Mutations in a minibinder against excinuclease ABC subunit A

The starting design was a 74-residue minibinder whose two helices and connecting loop lay across strands and a helix of excinuclease ABC subunit A from Caulobacteraceae, or possibly one domain of that protein. All structures and binding effects here were predicted by computer, not measured in a laboratory.

Target: MPLALIVALAPSVSTTALAAGRDDRINFPVADVLNNPEFKDKLPAGVRFYFGSQKGRVSKTLGETHTNKKTNAFKKSDKTACEWAMLSALIAIGEDARSRGGNAVVGIKSNYKGDETVSNDTYVCGAGGIMAGVALKGTVAVVR

Starting design: DKEEEIKEIIKMIKELIKSMKEDVYYKIFGDDGPGYKKKPGYLSPETKEVIIKEIKDYVKAIIELLIELKKLLQ

Predicted structure:
Amino acid sequence: MPLALIVALAPSVSTTALAAGRDDRINFPVADVLNNPEFKDKLPAGVRFYFGSQKGRVSKTLGETHTNKKTNAFKKSDKTACEWAMLSALIAIGEDARSRGGNAVVGIKSNYKGDETVSNDTYVCGAGGIMAGVALKGTVAVVR
Amino acid sequence: DKEEEIKEIIKMIKELIKSMKEDVYYKIFGDDGPGYKKKPGYLSPETKEVIIKEIKDYVKAIIELLIELKKLLQ
């Protein structure tokens, strides 16, 4: 019998090790966070988020913003954990925008562990058994 | 073996504590680049609610891992 078959059947220790070591890069829909009813009152009021090539009517820019957020993933689905990490990241860049007099963050891209990914409708999350992480970069702006 | 499992649980606890400190710190103080600062001591109600939720989640996870660790040390 091949040894690989036995390994597939056995590992309570492997479950713990997977929780510690996993960092799967997953693309999730931005809309699932922006339109989540649970998150609606947590997102920064008066701030619009534009991903990738999406553009508002930008009247001026106020500098770059970035964030790197983690959340607890222990005993959570990857999707649930990643959405909370993304919410935390959006709050951070949105509050940065407001503090500078902006009402938008434009050109938002993922920057998880320094790897930039540009998408109009997804973000990258690093999903593990204990932690999930989202990193974003963008430009603070005033849009009409 | 047990020894390796204990080491992995301790590593997970350390990572949770580090992540909690970093995440909460940046929500309170807002250090996202040169020249950026939130006003000291002010937190929006939205940010407070997320901070509380995240602290509760981190603490729950740490407690569960500590219970697991205690079982392995018996």

The binder's first helix rested against target Ile130 and Met131, and its loop reached target His66, Glu95 and Asp96. Its second helix ran from target Lys42 and Ile91 to a target loop bearing Phe74, Lys75 and Lys76. Each step mutated the parent, meaning the best binder so far, and was compared with it.

Step 1, p.Asp57Trp, was predicted to bind worse. Asp57, in the second helix, had formed a salt bridge with target Lys76. The variant could not be placed reliably, but exchanging that negative charge for a bulky neutral ring was a plausible cause.

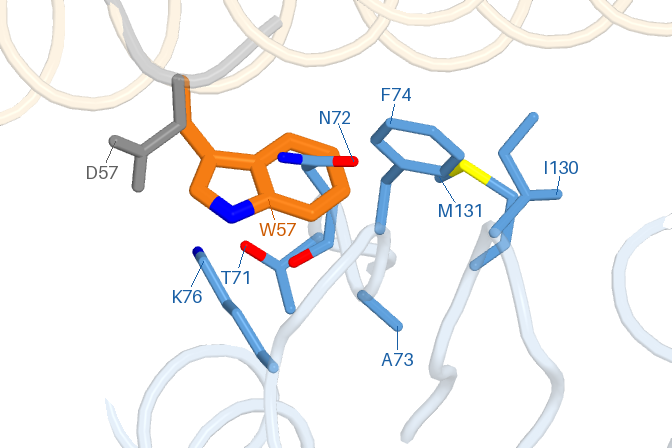
Mutation p.Asp57Trp overlaid on the parent's pose near target Phe74 and Lys76, with the old side chain gray, the new one orange and target residues blue. Throughout, dashed lines are the polar contacts of just the one model drawn; some don't hold up in repeat predictions, and the text doesn't count them.

Step 2 combined p.Asp57Arg, p.Ala61Phe and p.Leu65Gln in the second helix and was inferior by the score. Arginine put a positive charge where target Lys76 had found a negative partner, while the other mutations altered residues that had touched target Phe74. With no dependable pose, their effects could not be separated.

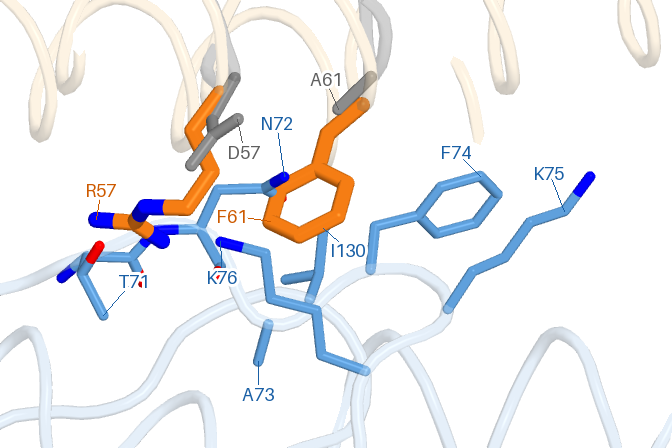
Mutations p.Ala61Phe and p.Asp57Arg overlaid on the parent's pose near target Phe74 and Lys76.

In step 3, p.Tyr36Ile reduced predicted binding. The loop tyrosine had leaned on target Asp96. The variant's placement was uncertain, leaving the loss unexplained.

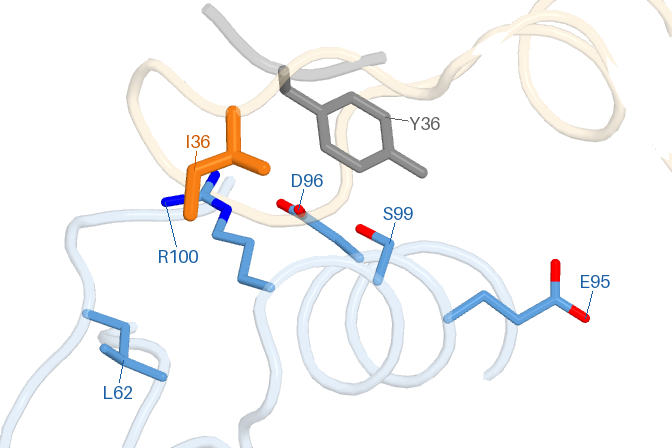
Mutation p.Tyr36Ile overlaid on the parent's pose near target Asp96 and Ser99.

Step 4, p.Asp32Gly, left predicted binding essentially unchanged. A backbone hydrogen bond from this loop position to target His66 faded to a glancing contact, and binder Tyr36 left target Asp96. Neither interaction seemed essential in this pose.

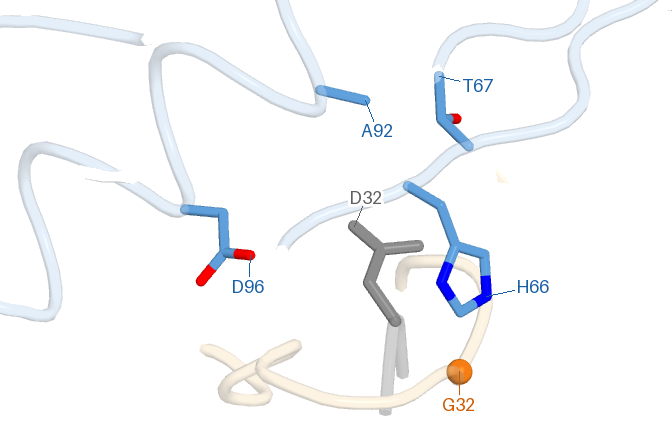
Mutation p.Asp32Gly near target His66 and Thr67.

Step 5 introduced p.Glu5Arg, p.Glu46Gln and p.Leu65Ile, and was about level by the score. Position 5, in the first helix, stayed off the target. In the second helix, Gln46 still met target Lys42 and Ile65 still met target Phe74, as suited replacements of similar size.

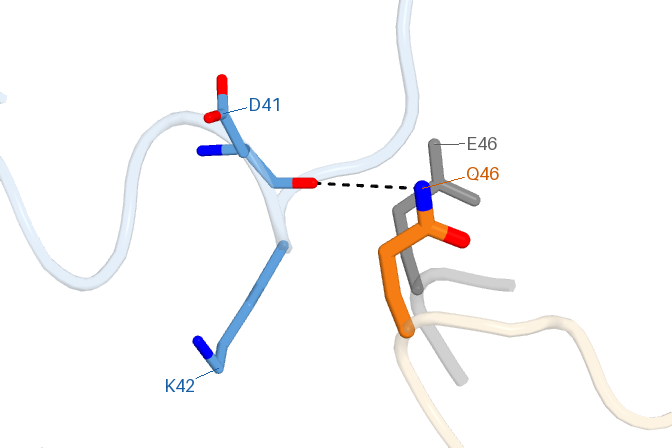
Mutation p.Glu46Gln beside target Asp41 and Lys42.

Step 6, with p.Glu5Met, p.Glu15Arg and p.Glu46Asp, was predicted to bind worse. Glu5 had made no lasting contact, Glu15 in the same helix had grazed target Ala20 and Ile130, and Glu46 had rested on target Lys42. Charge reversal at 15 or shorter reach at 46 might have mattered, but no reliable pose emerged.

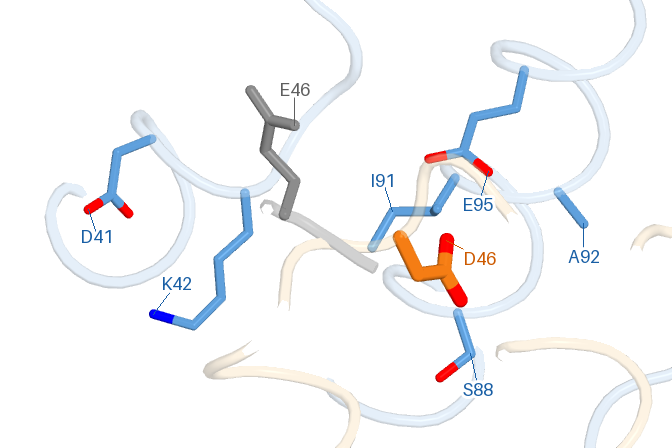
Mutation p.Glu46Asp overlaid on the parent's pose near target Asp41 and Lys42.

Step 7 brought p.Ser19Ile, p.Val50Leu and p.Asp57Gln, and predicted binding was reduced. Ser19, in the first helix, had touched target Lys70 and Met131, and Val50, in the second, target Lys42 and Ile91. Both side chains grew, while position 57 lost the charge facing target Lys76. Any of these could have contributed, and the pose was uncertain.

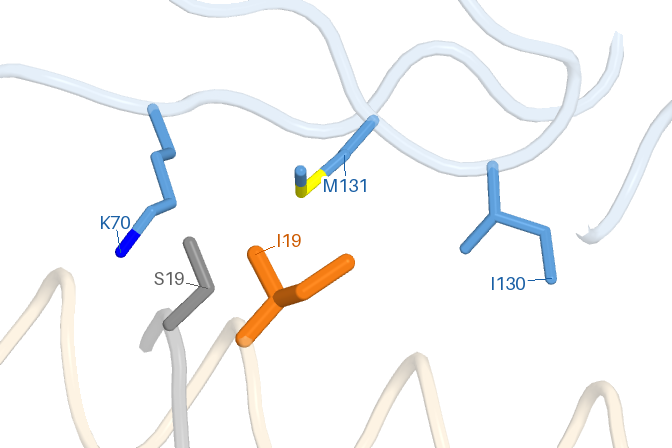
Mutation p.Ser19Ile near target Lys70, Ile130 and Met131.

For p.Asp32Trp in step 8, predicted binding was much the same. The backbone hydrogen bond to target His66 gave way to faint contacts with target Thr65, His66 and Asp96. Since glycine had also been tolerated, side-chain size apparently mattered little here.

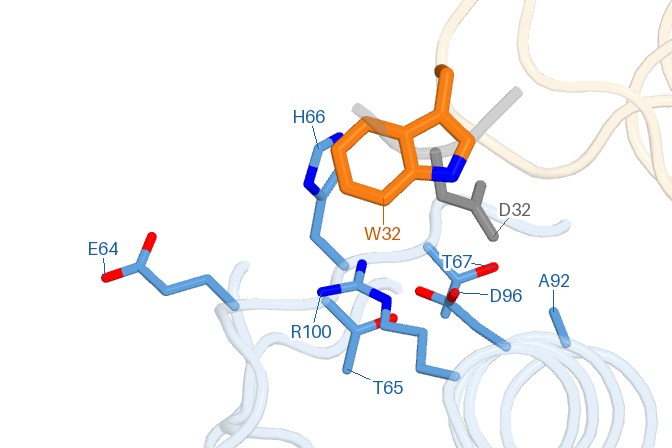
Mutation p.Asp32Trp near target Thr65, His66 and Asp96.

Step 9, p.Tyr58Gly, was roughly equal by the score. This second-helix tyrosine had hydrogen-bonded to the backbone of target Lys70 and lain against target Asn72, which glycine only brushed. The contacts did not explain why so large a deletion was tolerated.

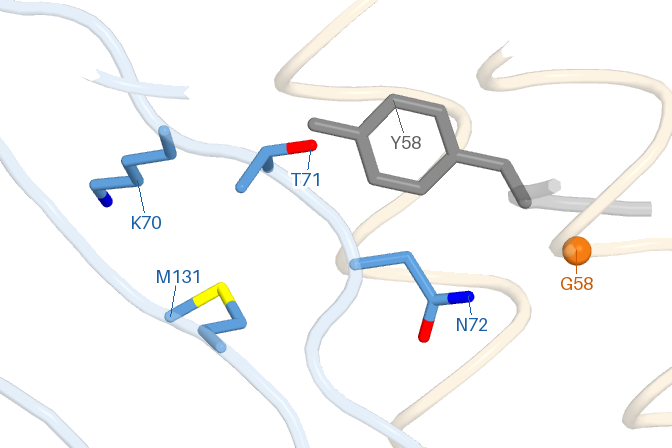
Mutation p.Tyr58Gly near target Lys70 and Asn72.

Step 10, p.Glu68Gln, was predicted to bind better and became the parent. Glu68, late in the second helix, had made no persistent contact, and glutamine only grazed target Lys75. Removing a charge from the acidic binder may have helped indirectly, but the contacts offered no clear reason.

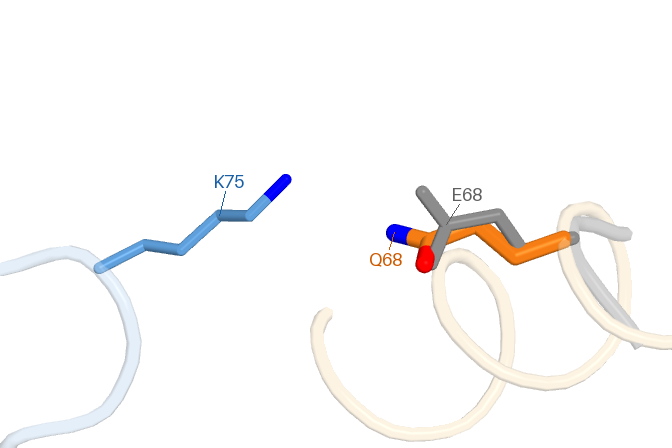
Mutation p.Glu68Gln near target Lys75, with the old binder overlaid on the new pose.

Step 11 joined p.Leu16His, p.Asp32Lys and p.Asp57Gly, and was far inferior by the score. In this parent, first-helix Leu16 had nestled against target Phe74 and Ile130, while Asp32 had skimmed target His66 and Asn68. No trustworthy pose resulted. A polar ring in that hydrophobic patch and loss of the salt bridge to target Lys76 were both plausible causes.

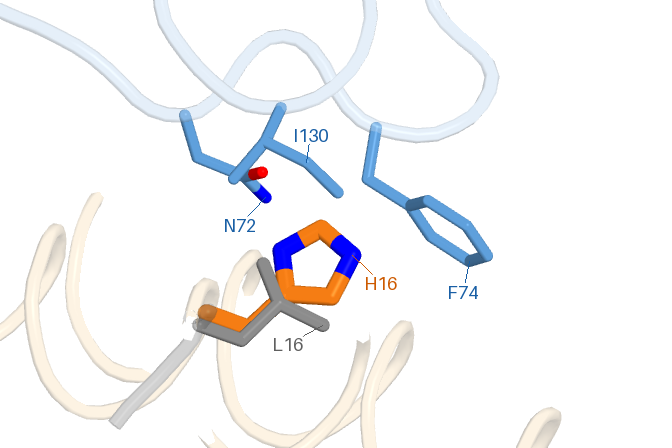
Mutation p.Leu16His overlaid on the parent's pose near target Phe74 and Ile130.

In step 12, p.Ser19Arg, p.Glu22Lys and p.Glu54Phe greatly reduced predicted binding. Ser19 had touched target Met131, nearby Glu22 had paired with target Lys70, and second-helix Glu54 had hydrogen-bonded to target Thr71. The pose was unresolved, but the mutations added positive charge near a target lysine and removed a hydrogen-bonding group, either of which could have hurt.

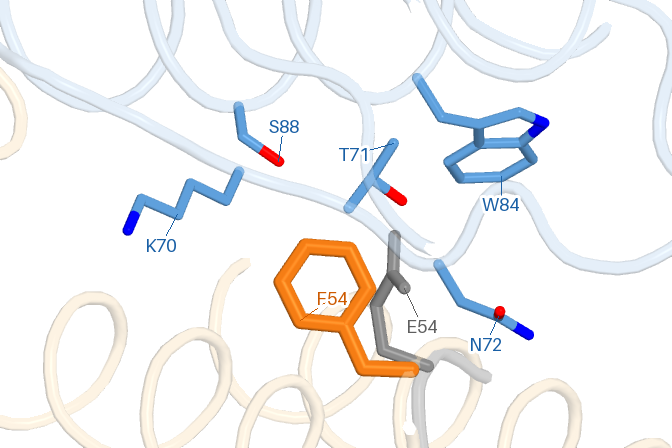
Mutation p.Glu54Phe overlaid on the parent's pose near target Thr71 and Trp84.

Step 13 made p.Tyr26Trp, p.Pro34Asn and p.Lys38Val. It was predicted to bind far better, and all three were carried forward. Tyr26, in the first helix, had made a backbone hydrogen bond to target Lys69, whereas tryptophan lay against target Lys69, Ile91 and Ala92. In the loop, Asn34 gave up proline's faint contacts, and Val38 reached target Asp96 where lysine had held nothing steadily.

The pose also shifted. Binder Glu8, Met12 and Leu16 gained contacts with target Ala20, Ile130 and Asn72, respectively. Binder Leu16 left target Phe74, and binder Glu22 and Lys27 lost their bonds to target Lys70. Better nonpolar packing may have driven the gain, though this step could not credit any single mutation.

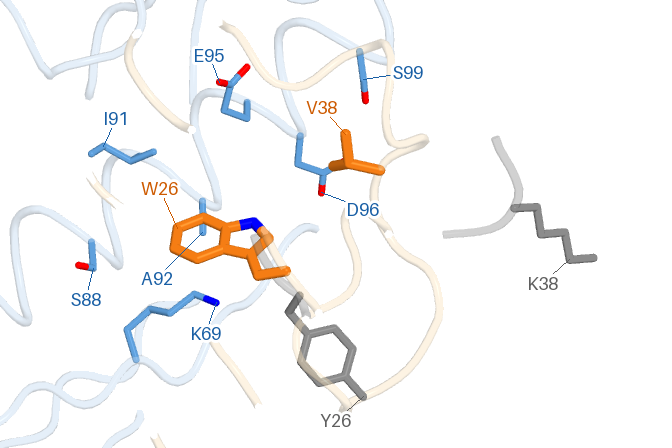
Mutations p.Tyr26Trp and p.Lys38Val near target Lys69, Ile91, Ala92 and Asp96, with the old binder overlaid on the new pose.

Step 14, p.Ser19Val, was inferior by the score. Valine kept serine's contact with target Met131 and added target Lys70. Binder Leu16 and Asp32 also gained contacts, while binder Glu8 left target Ala20. More contact was thus no guarantee of improvement. Serine's small size may have suited the site, consistent with the earlier combinations containing isoleucine or arginine.

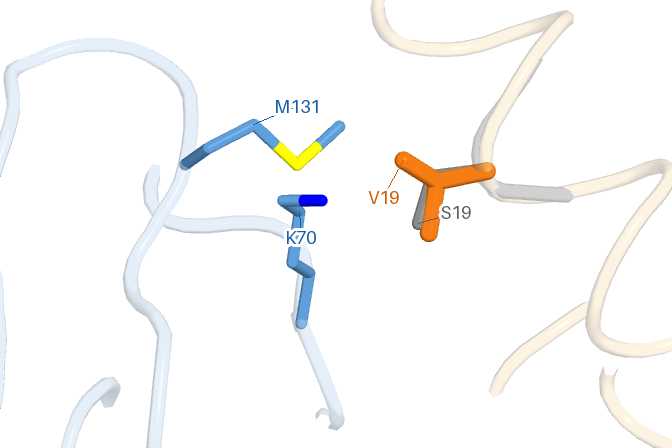
Mutation p.Ser19Val beside target Lys70 and Met131.

With p.Glu54Thr in step 15, predicted binding was sharply reduced. The shorter side chain lost the hydrogen bond to target Thr71. Binder Leu16, Tyr42 and Leu43 also came away from target Ile130, Ser99 and Glu95, respectively, and new contacts elsewhere did not compensate. Glutamate's reach and polar tip probably helped hold the pose.

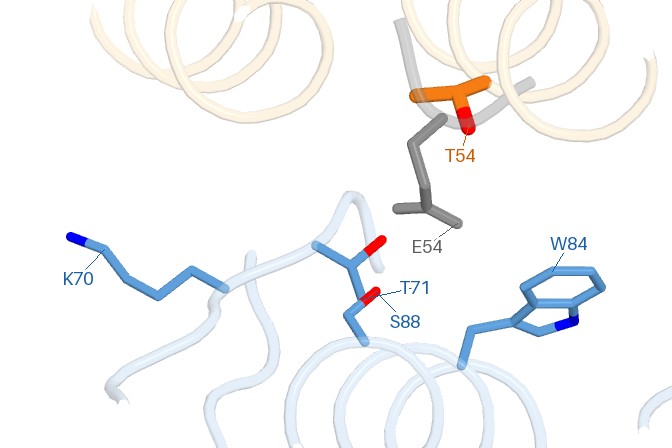
Mutation p.Glu54Thr near target Thr71 and Ser88.

Step 16, the reversion p.Trp26Tyr, was predicted to bind far worse and yielded no reliable pose. It isolated Trp26 as important alongside Asn34 and Val38. The larger indole ring probably covered target Ile91, Ala92 and the aliphatic stem of target Lys69 better than tyrosine could.

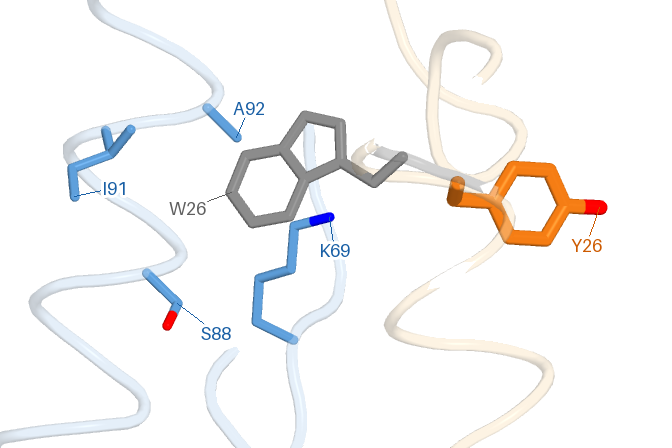
Mutation p.Trp26Tyr near target Lys69, Ile91 and Ala92.

Step 17, p.Tyr36Val, was superior by the score and was kept. Tyr36 had no stable contact in this parent, whereas valine settled against target Ala92 and Asp96. Binder Asp32 and Asn34 gained hydrogen bonds to target Thr67 and the backbone of target Asn68, and binder Val38 reached target Ser99. Binder Trp26 lost target Lys69 and Ile91, and binder Glu8 left target Ala20. The compact valine may have let the loop sit closer. Isoleucine had fared worse in step 3, so the benefit might have depended on exact size or on the remodelled loop.

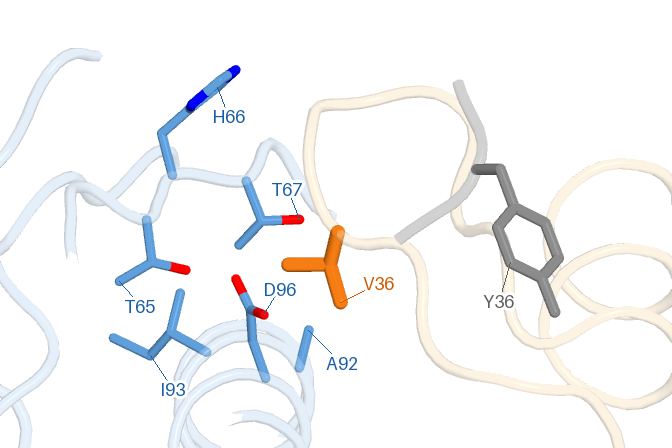
Mutation p.Tyr36Val near target Ala92 and Asp96, with the old binder overlaid on the new pose.

This design was the best overall, carrying p.Tyr26Trp, p.Pro34Asn, p.Tyr36Val, p.Lys38Val and p.Glu68Gln. It was predicted to bind far better than the starting design, with a confidently modelled interface.

Final design: DKEEEIKEIIKMIKELIKSMKEDVYWKIFGDDGNGVKVKPGYLSPETKEVIIKEIKDYVKAIIELLIQLKKLLQ

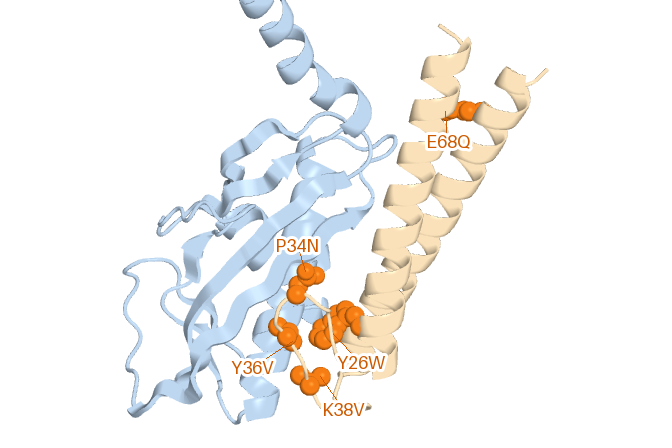
The whole final complex, with the target pale blue, the binder pale orange and side chains that differ from the start as orange spheres.

Overall, the predictions favored tryptophan at binder position 26 and, with it, a compact valine at 36, both against target Ala92. They favored a long acidic side chain at 54 for target Thr71, aspartate at 57 for target Lys76, a small serine at 19 beside target Met131, and glutamine over glutamate at 68. Binder Met12, Leu16, Ala61 and Leu65 provided nonpolar cover for target Ile130 and Phe74, and binder Ser44 and Thr47 hydrogen-bonded to target Glu95, although none was tested alone. Nor were binder Asn34 and Val38. Binder positions 32 and 58 were tolerant, but those tests preceded the shift in pose.

The predictions argued against shrinking binder Trp26 or Glu54, enlarging Ser19 and replacing Asp57. On the weaker evidence of combined mutations, they also disfavored positive charge facing the target's lysines and a polar residue at binder position 16.